# Tuning a minibinder against a Thermosphaera aggregans response regulator receiver protein

Target sequence: MVGNNIIVVTVGKGWVSSLASSEKLLVYDMDSRKILAEIPSPGINIDVLEDLLDEYDASILVSTSIPEESILAIEEGGVKIHIVKPVKLEEFLENL

Starting 82-residue binder: SKSFRYLNIFKAIIRKLLAAFLKARAEGKDVEKVEYEFLVQVQAAFEELAPKASKEEQKEMRRIRRLANHGQYKALEKVLNQ

Structure prediction before any mutation:
């Protein structure tokens, strides 16, 4: 991919979580393999989520579940949605 | 001002680049190579124009670049022609 390679992961209690129940967003740089930020999650507040994704120029949003009404708005922003099973955050990051 | 001058220049450039890329792909050329060249040119146009643009324009330019990077060409065409 040309450009940045930033992903955002919805996290709760040390696990990759749904967007709705997430406690924080983890901003992760796939190239440097470093956590850039941990931000309080906006949950289903889509306007705030879109602004955060744009702020970091994130290309992918990783979650276990995204409300259907939010999917279109996120994808229209050019952010790919990647749905995964619930998994410990450290295990998810190790397998990237 | 509110003219979105740099965004409109960016869109015009990306329109031409996308059309050329899609034509080359349809002709059966080395798709991976021509797609990579397309994305490099999108990034170059972004780097040239985005610093001159307003924050509002930059947001839309980033959106366009993300759509291109993910191969969302139908969505990209729609945005470019608005």
């Amino acid at each position: 991919m040309v450009g940045n390679n930033i992903i955002v992961v919805t996290v709760g209690k040390g696990w990759v979580s749904s967007l709705a129940s997430s406690e924080k967003l983890l901003v992760y740089d796939m190239d440097s393999r470093k956590i850039l930020a941990e931000i309080p999650s906006p949950g289903i507040n889509i306007d705030v989520l879109e602004d955060l994704l744009d702020e970091y120029d994130a290309s992918i949003l990783v979650s276990t579940s995204i409300p259907e009404e939010s999917i279109l708005a996120i994808e229209e922003g050019g952010v790919k949605i990647h749905i995964v099973k619930p998994v410990k955050l450290e295990e998810f990051l190790e397998n990237l | 001002s509110k003219s979105f001058r740099y965004l409109n220049i960016f869109k015009a450039i990306i329109r031409k680049l996308l059309a050329a890329f899609l034509k080359a792909r349809a002709e059966g050329k080395d798709v991976e190579k021509v797609e990579y060249e397309f994305l490099v040119q999108v990034q170059a146009a972004f780097e040239e124009l985005a610093p001159k643009a307003s924050k509002e324009e930059q947001k839309e330019m980033r959106r366009i670049r993300r759509l291109a990077n993910h191969g969302q060409y139908k969505a990209l065409e729609k945005v470019l022609n608005q």

The site on this receiver protein comprised an acidic patch (D51, D54, D57), neighboring S59 and K80, the E75–G78 stretch and the N-terminal loop around V2. Binder helix 3 lay across most of it, while helix 2 met target V2. All structures and binding effects here came from prediction, and none was measured.

## Helix 3 across the site

The first variant combined R62E and R65Y, and predicted affinity fell sharply. Binder R62 had formed a salt bridge with target D54, and R65 with D57. The variant could not be docked reliably, plausibly because it removed both bridges and put a carboxylate beside the acidic patch.

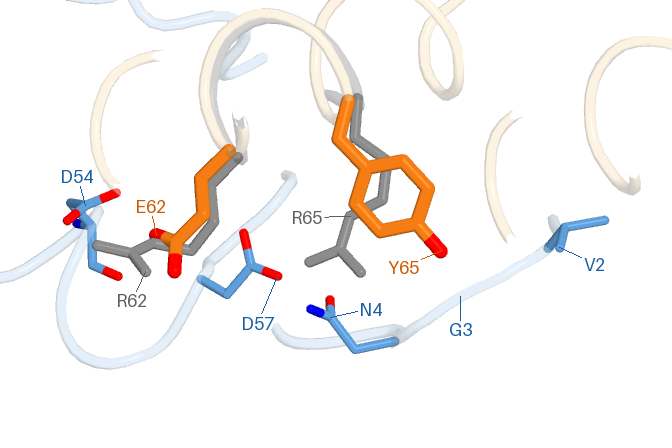
R62E and R65Y laid onto the earlier pose near target D54 and D57, with old side chains gray, new ones orange and target residues blue. Here and below, any dashes link polar atoms that lie close in one sampled model; some don't hold up in repeat predictions, and the text doesn't count them.

H70N was predicted to bind better and became the current lead. Histidine had hydrogen-bonded to the target's S59 backbone, whereas asparagine bonded to the G78 backbone and still touched K80. Binder Q72 also gained a bond to the target's E75 backbone. The smaller polar side chain may have fitted this exposed backbone more comfortably.

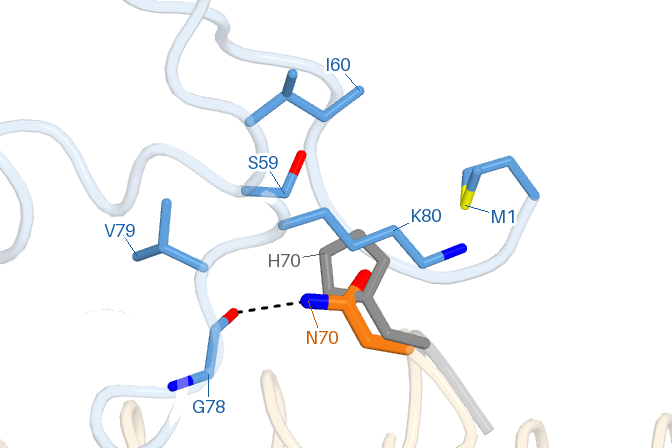
H70N with target S59, G78 and K80.

Adding L67F and N69V raised predicted affinity again, and both were kept. Phenylalanine extended leucine's contact with target G78 to E76, as might suit a flat ring lying over a glycine-rich stretch. Valine gave up a hydrogen bond to the target's V2 backbone, and the Q72 bond also disappeared. The ring seemed the likelier contributor, though neither substitution was tested alone.

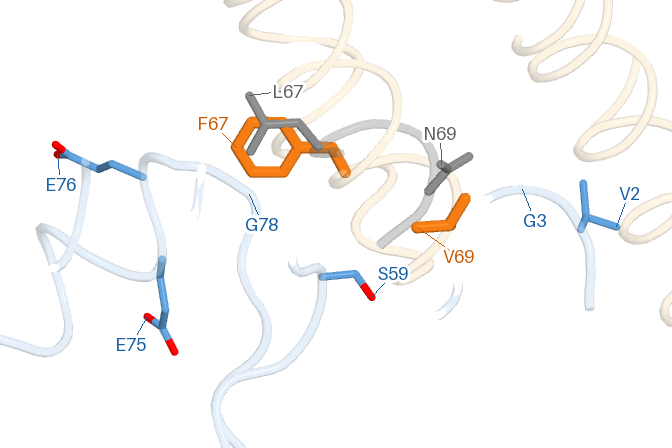
L67F and N69V with target V2, S59, E76 and G78.

R66E with F67M was computed to be strongly unfavorable. Binder R66 had bridged target D54 and D57 while hydrogen-bonding to the G77 backbone, and glutamate could do neither job. The ring at 67 went too, and no dependable binding mode remained.

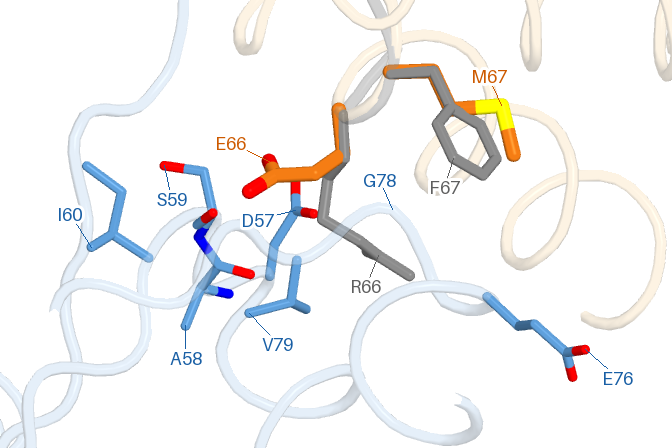
R66E and F67M overlaid on the earlier pose beside target D57, E76 and G78.

A variant carrying R63Q and R65N was inferior by the score. Binder Q63 preserved arginine's hydrogen bond to the target's E76 backbone and its contact with G77. N65 lost the salt bridge to target D57 and only grazed N4.

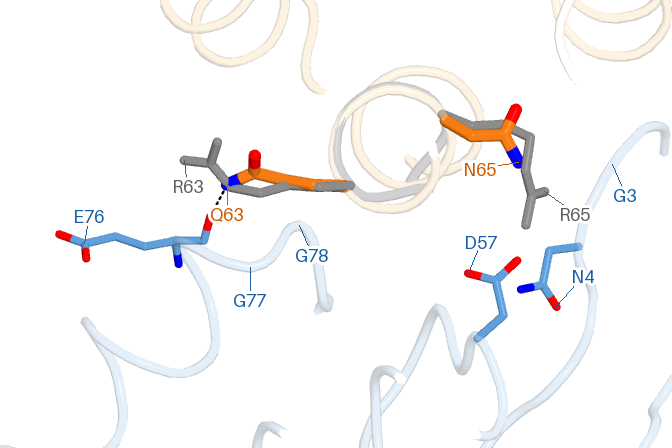
R63Q and R65N with target N4, D57, E76 and G77.

With R65N alone, predicted binding was essentially unchanged, although the bridge to target D57 was again lost. That bridge was evidently dispensable in this lead, which pointed to R63Q in the preceding decline. Arginine's charge or reach at 63 may have mattered beyond its hydrogen bond. The lead kept both arginines.

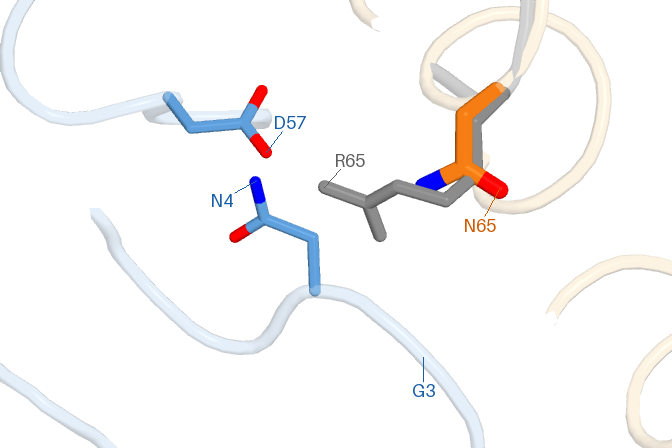
R65N near target G3, N4 and D57.

## Helix 2 and the periphery

Y6R left predicted affinity about level and was not retained. Neither side chain at this helix 1 position made lasting contact with the target.

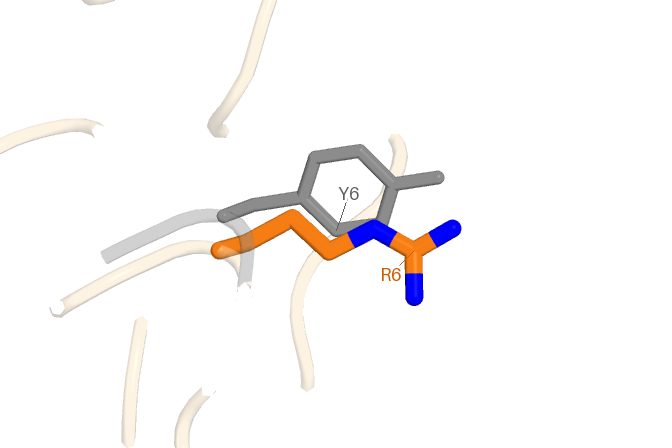
Y6R, with no target residue close enough to draw.

S3A together with L39K improved predicted binding, giving a new lead. Binder position 3 stayed clear of the target. On helix 2, K39 lay against target V2 as leucine had, and binder V40 joined that contact. Lysine's aliphatic stem can cover a valine while its charge complements an acidic target, but that explanation was tentative for a paired change.

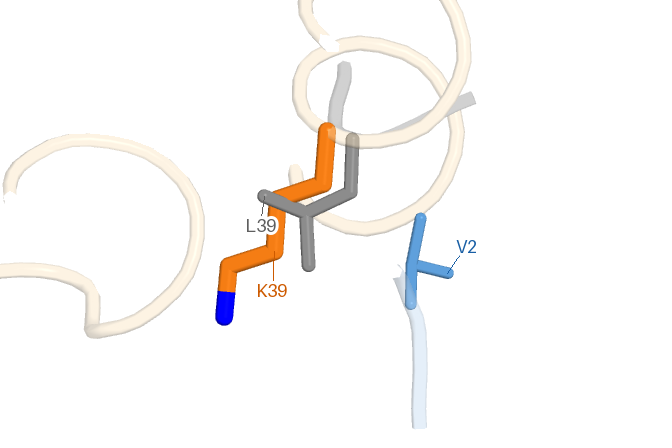
L39K beside target V2.

Y6D with D30E was computed to be roughly neutral, so the lead stood. Both binder positions were outside the interface before and after.

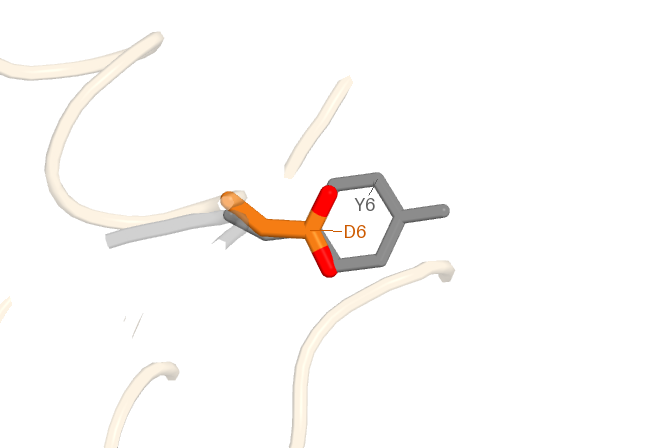
Y6D, with no target residue within drawing range.

The triple substitution Y36V, Q43W and R66T was predicted to bind far worse. Binder Y36 had rested against target V2, Q43 had skimmed V2 and G3, and R66 had tied D54 and D57 to the G77 backbone. No credible complex emerged. Threonine's lack of charge and reach was a likely cause, though the helix 2 changes could have contributed.

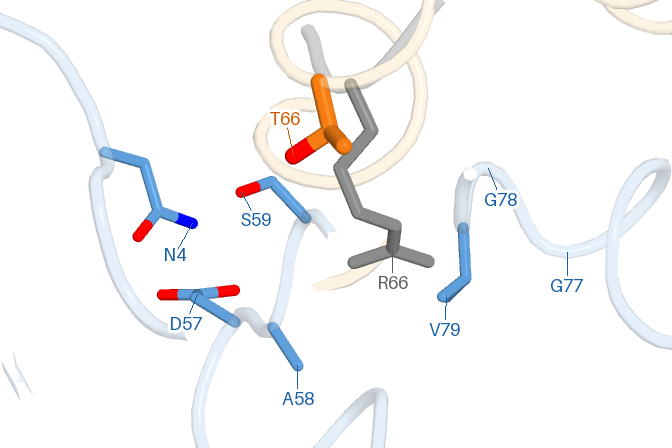
R66T near target D57, G77 and G78.

Y6D, A53G and Q72S together proved superior by the score, and all were carried forward. None of the new residues held a target contact, and Q72 had only brushed target G78. Binder R65 gained a hydrogen bond to target S59, hinting at an indirect adjustment, but the contacts did not identify which substitution helped.

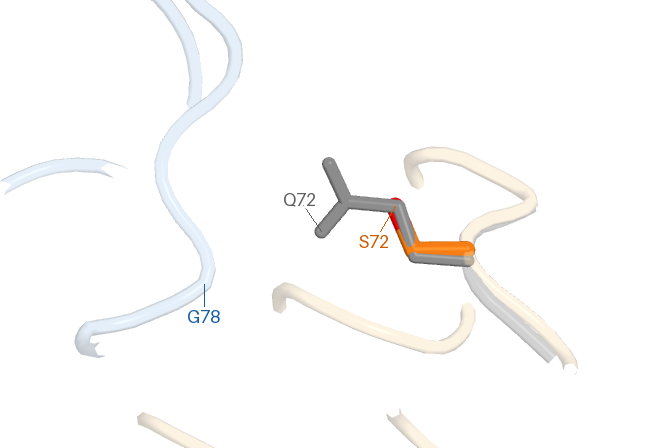
Q72S near target G78.

## Position 67 and the E76–G78 stretch

Y36G with F67V greatly reduced predicted binding. Glycine abandoned tyrosine's contact with target V2 and may have loosened helix 2. Valine scarcely reached target E76–G78, where the ring had lain. Binder R65 also lost its hydrogen bonds to target G3 and S59.

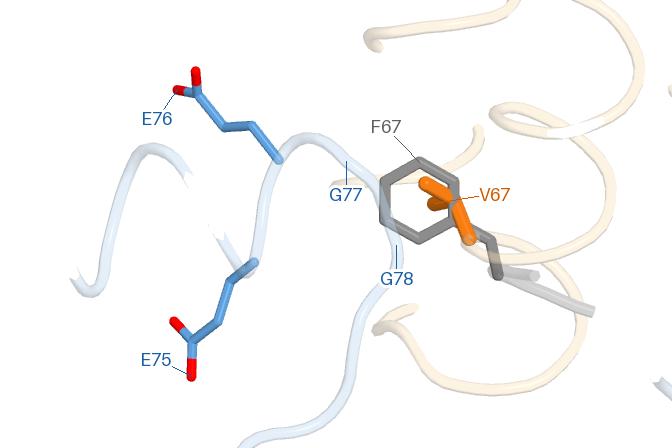
F67V facing target E75 through G78.

Predicted affinity dropped steeply for F46L with F67L. Binder F46 had only a glancing contact with target D57, which leucine lost, and L67 retained G78 but not E76. A new salt bridge from binder K59 to target D51 did not compensate, and R65 again shed both hydrogen bonds. This fitted a preference for a ring at 67, although F46 may also have supported the binder's fold.

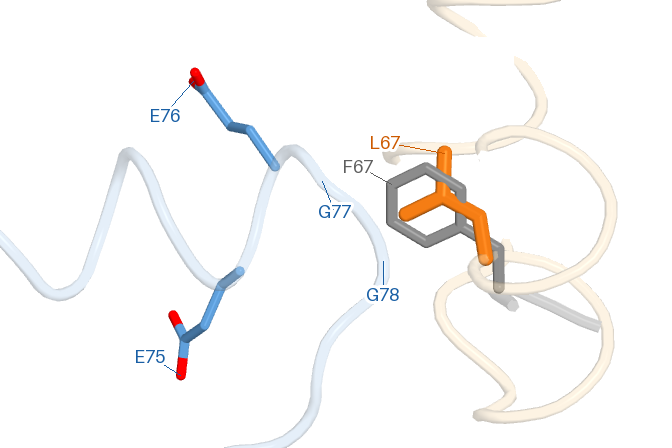
F67L against target E76, G77 and G78.

R63K, F67K and V69L together were computed to be unfavorable. Binder K63 still touched target G77 but lost the hydrogen bond to the E76 backbone, which K67 now supplied. L69 kept valine's contact with target G3 but not N4, and R65's hydrogen bonds disappeared. Extra positive charge apparently could not make up for the altered fit.

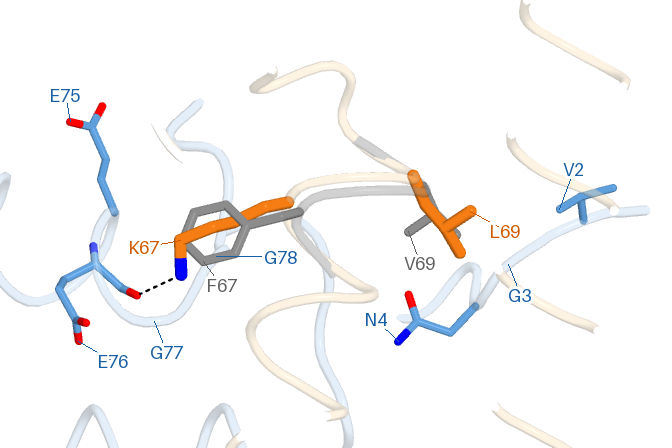
F67K and V69L with target G3, N4, E76 and G78.

## The basic face of helix 3

R63K paired with R65L was far inferior by the score, and the binder could not be placed with confidence. In this lead, R65 engaged target G3, D57 and S59 through polar interactions unavailable to leucine, so it may have mattered more than when R65N was tried. Lysine might also have lost R63's bond to the target's E76 backbone.

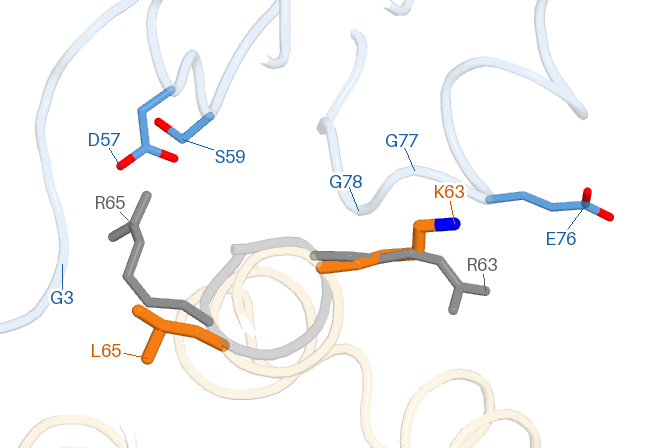
R63K and R65L with target G3, D57, S59 and E76.

For K59N with R63E, predicted binding was severely reduced. Binder K59 had leaned against target D54, and R63 had bonded to the E76 backbone. Removing one positive charge and reversing another probably clashed with this acidic surface, and the model found no convincing arrangement.

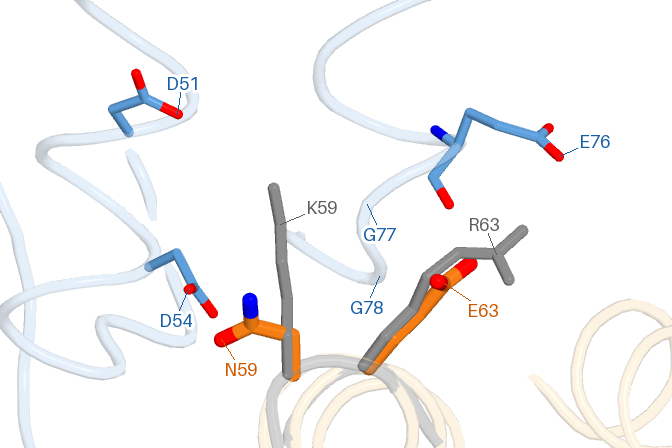
K59N and R63E superimposed on the earlier pose near target D51, D54 and E76.

The combination of F46W, K59R and R62Y was predicted to bind worse. Binder R59 formed salt bridges with target E50, D51 and D54, while W46, like phenylalanine, only grazed D57. Y62 touched target D54 without arginine's salt bridge, and binder R66 lost its bridge to D57. New charge pairs at the edge seemingly did not offset disruption at the center.

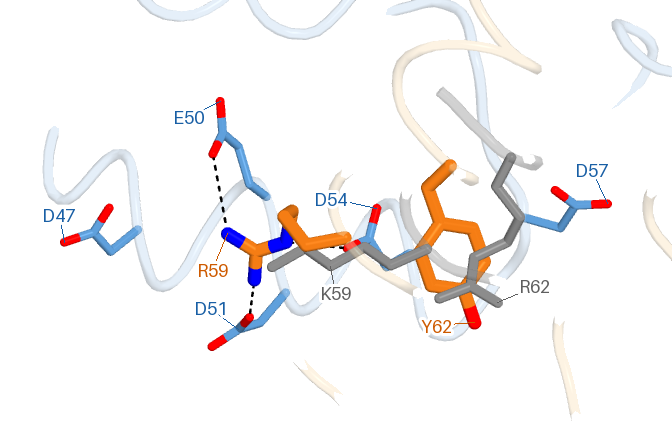
K59R and R62Y with target E50, D51, D54 and D57.

## What the target wants

The best design carried S3A, Y6D, L39K, A53G, L67F, N69V, H70N and Q72S. It was predicted to bind far better than the starting binder, with a confidently modelled interface.

Final sequence: SKAFRDLNIFKAIIRKLLAAFLKARAEGKDVEKVEYEFKVQVQAAFEELAPKGSKEEQKEMRRIRRFAVNGSYKALEKVLNQ

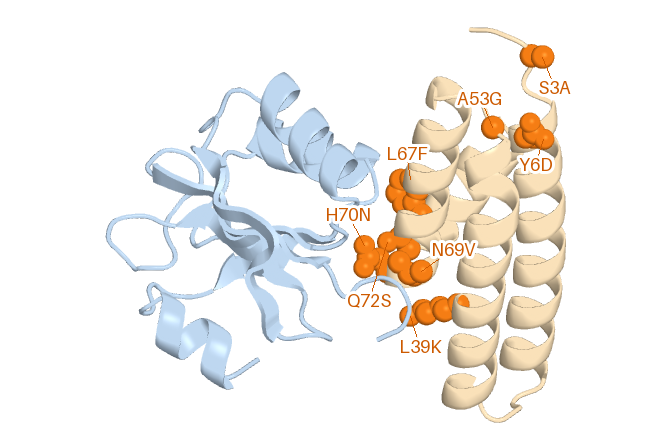
The final complex, with the target pale blue, the binder pale orange and substituted side chains as orange spheres.

The predictions favored a basic helix 3, with arginines at 62 and 66 for target D54 and D57, another at 63 for the E76 backbone, and K59 alongside. R65 was replaceable by asparagine early on but later joined a wider polar network.

They also favored phenylalanine at 67 over target E76 and G78, and asparagine at 70 for the S59 and G78 backbones. Binder Y36, K39 and V40 supplied nonpolar surface around target V2, with V69 against G3 and N4.

Most of these preferences rested on combined substitutions, H70N being the only gain isolated. Within that limit, the predictions argued against acidic residues at 62, 63 or 66, against shortening those arginines, and against removing the aromatic rings at 36 and 67.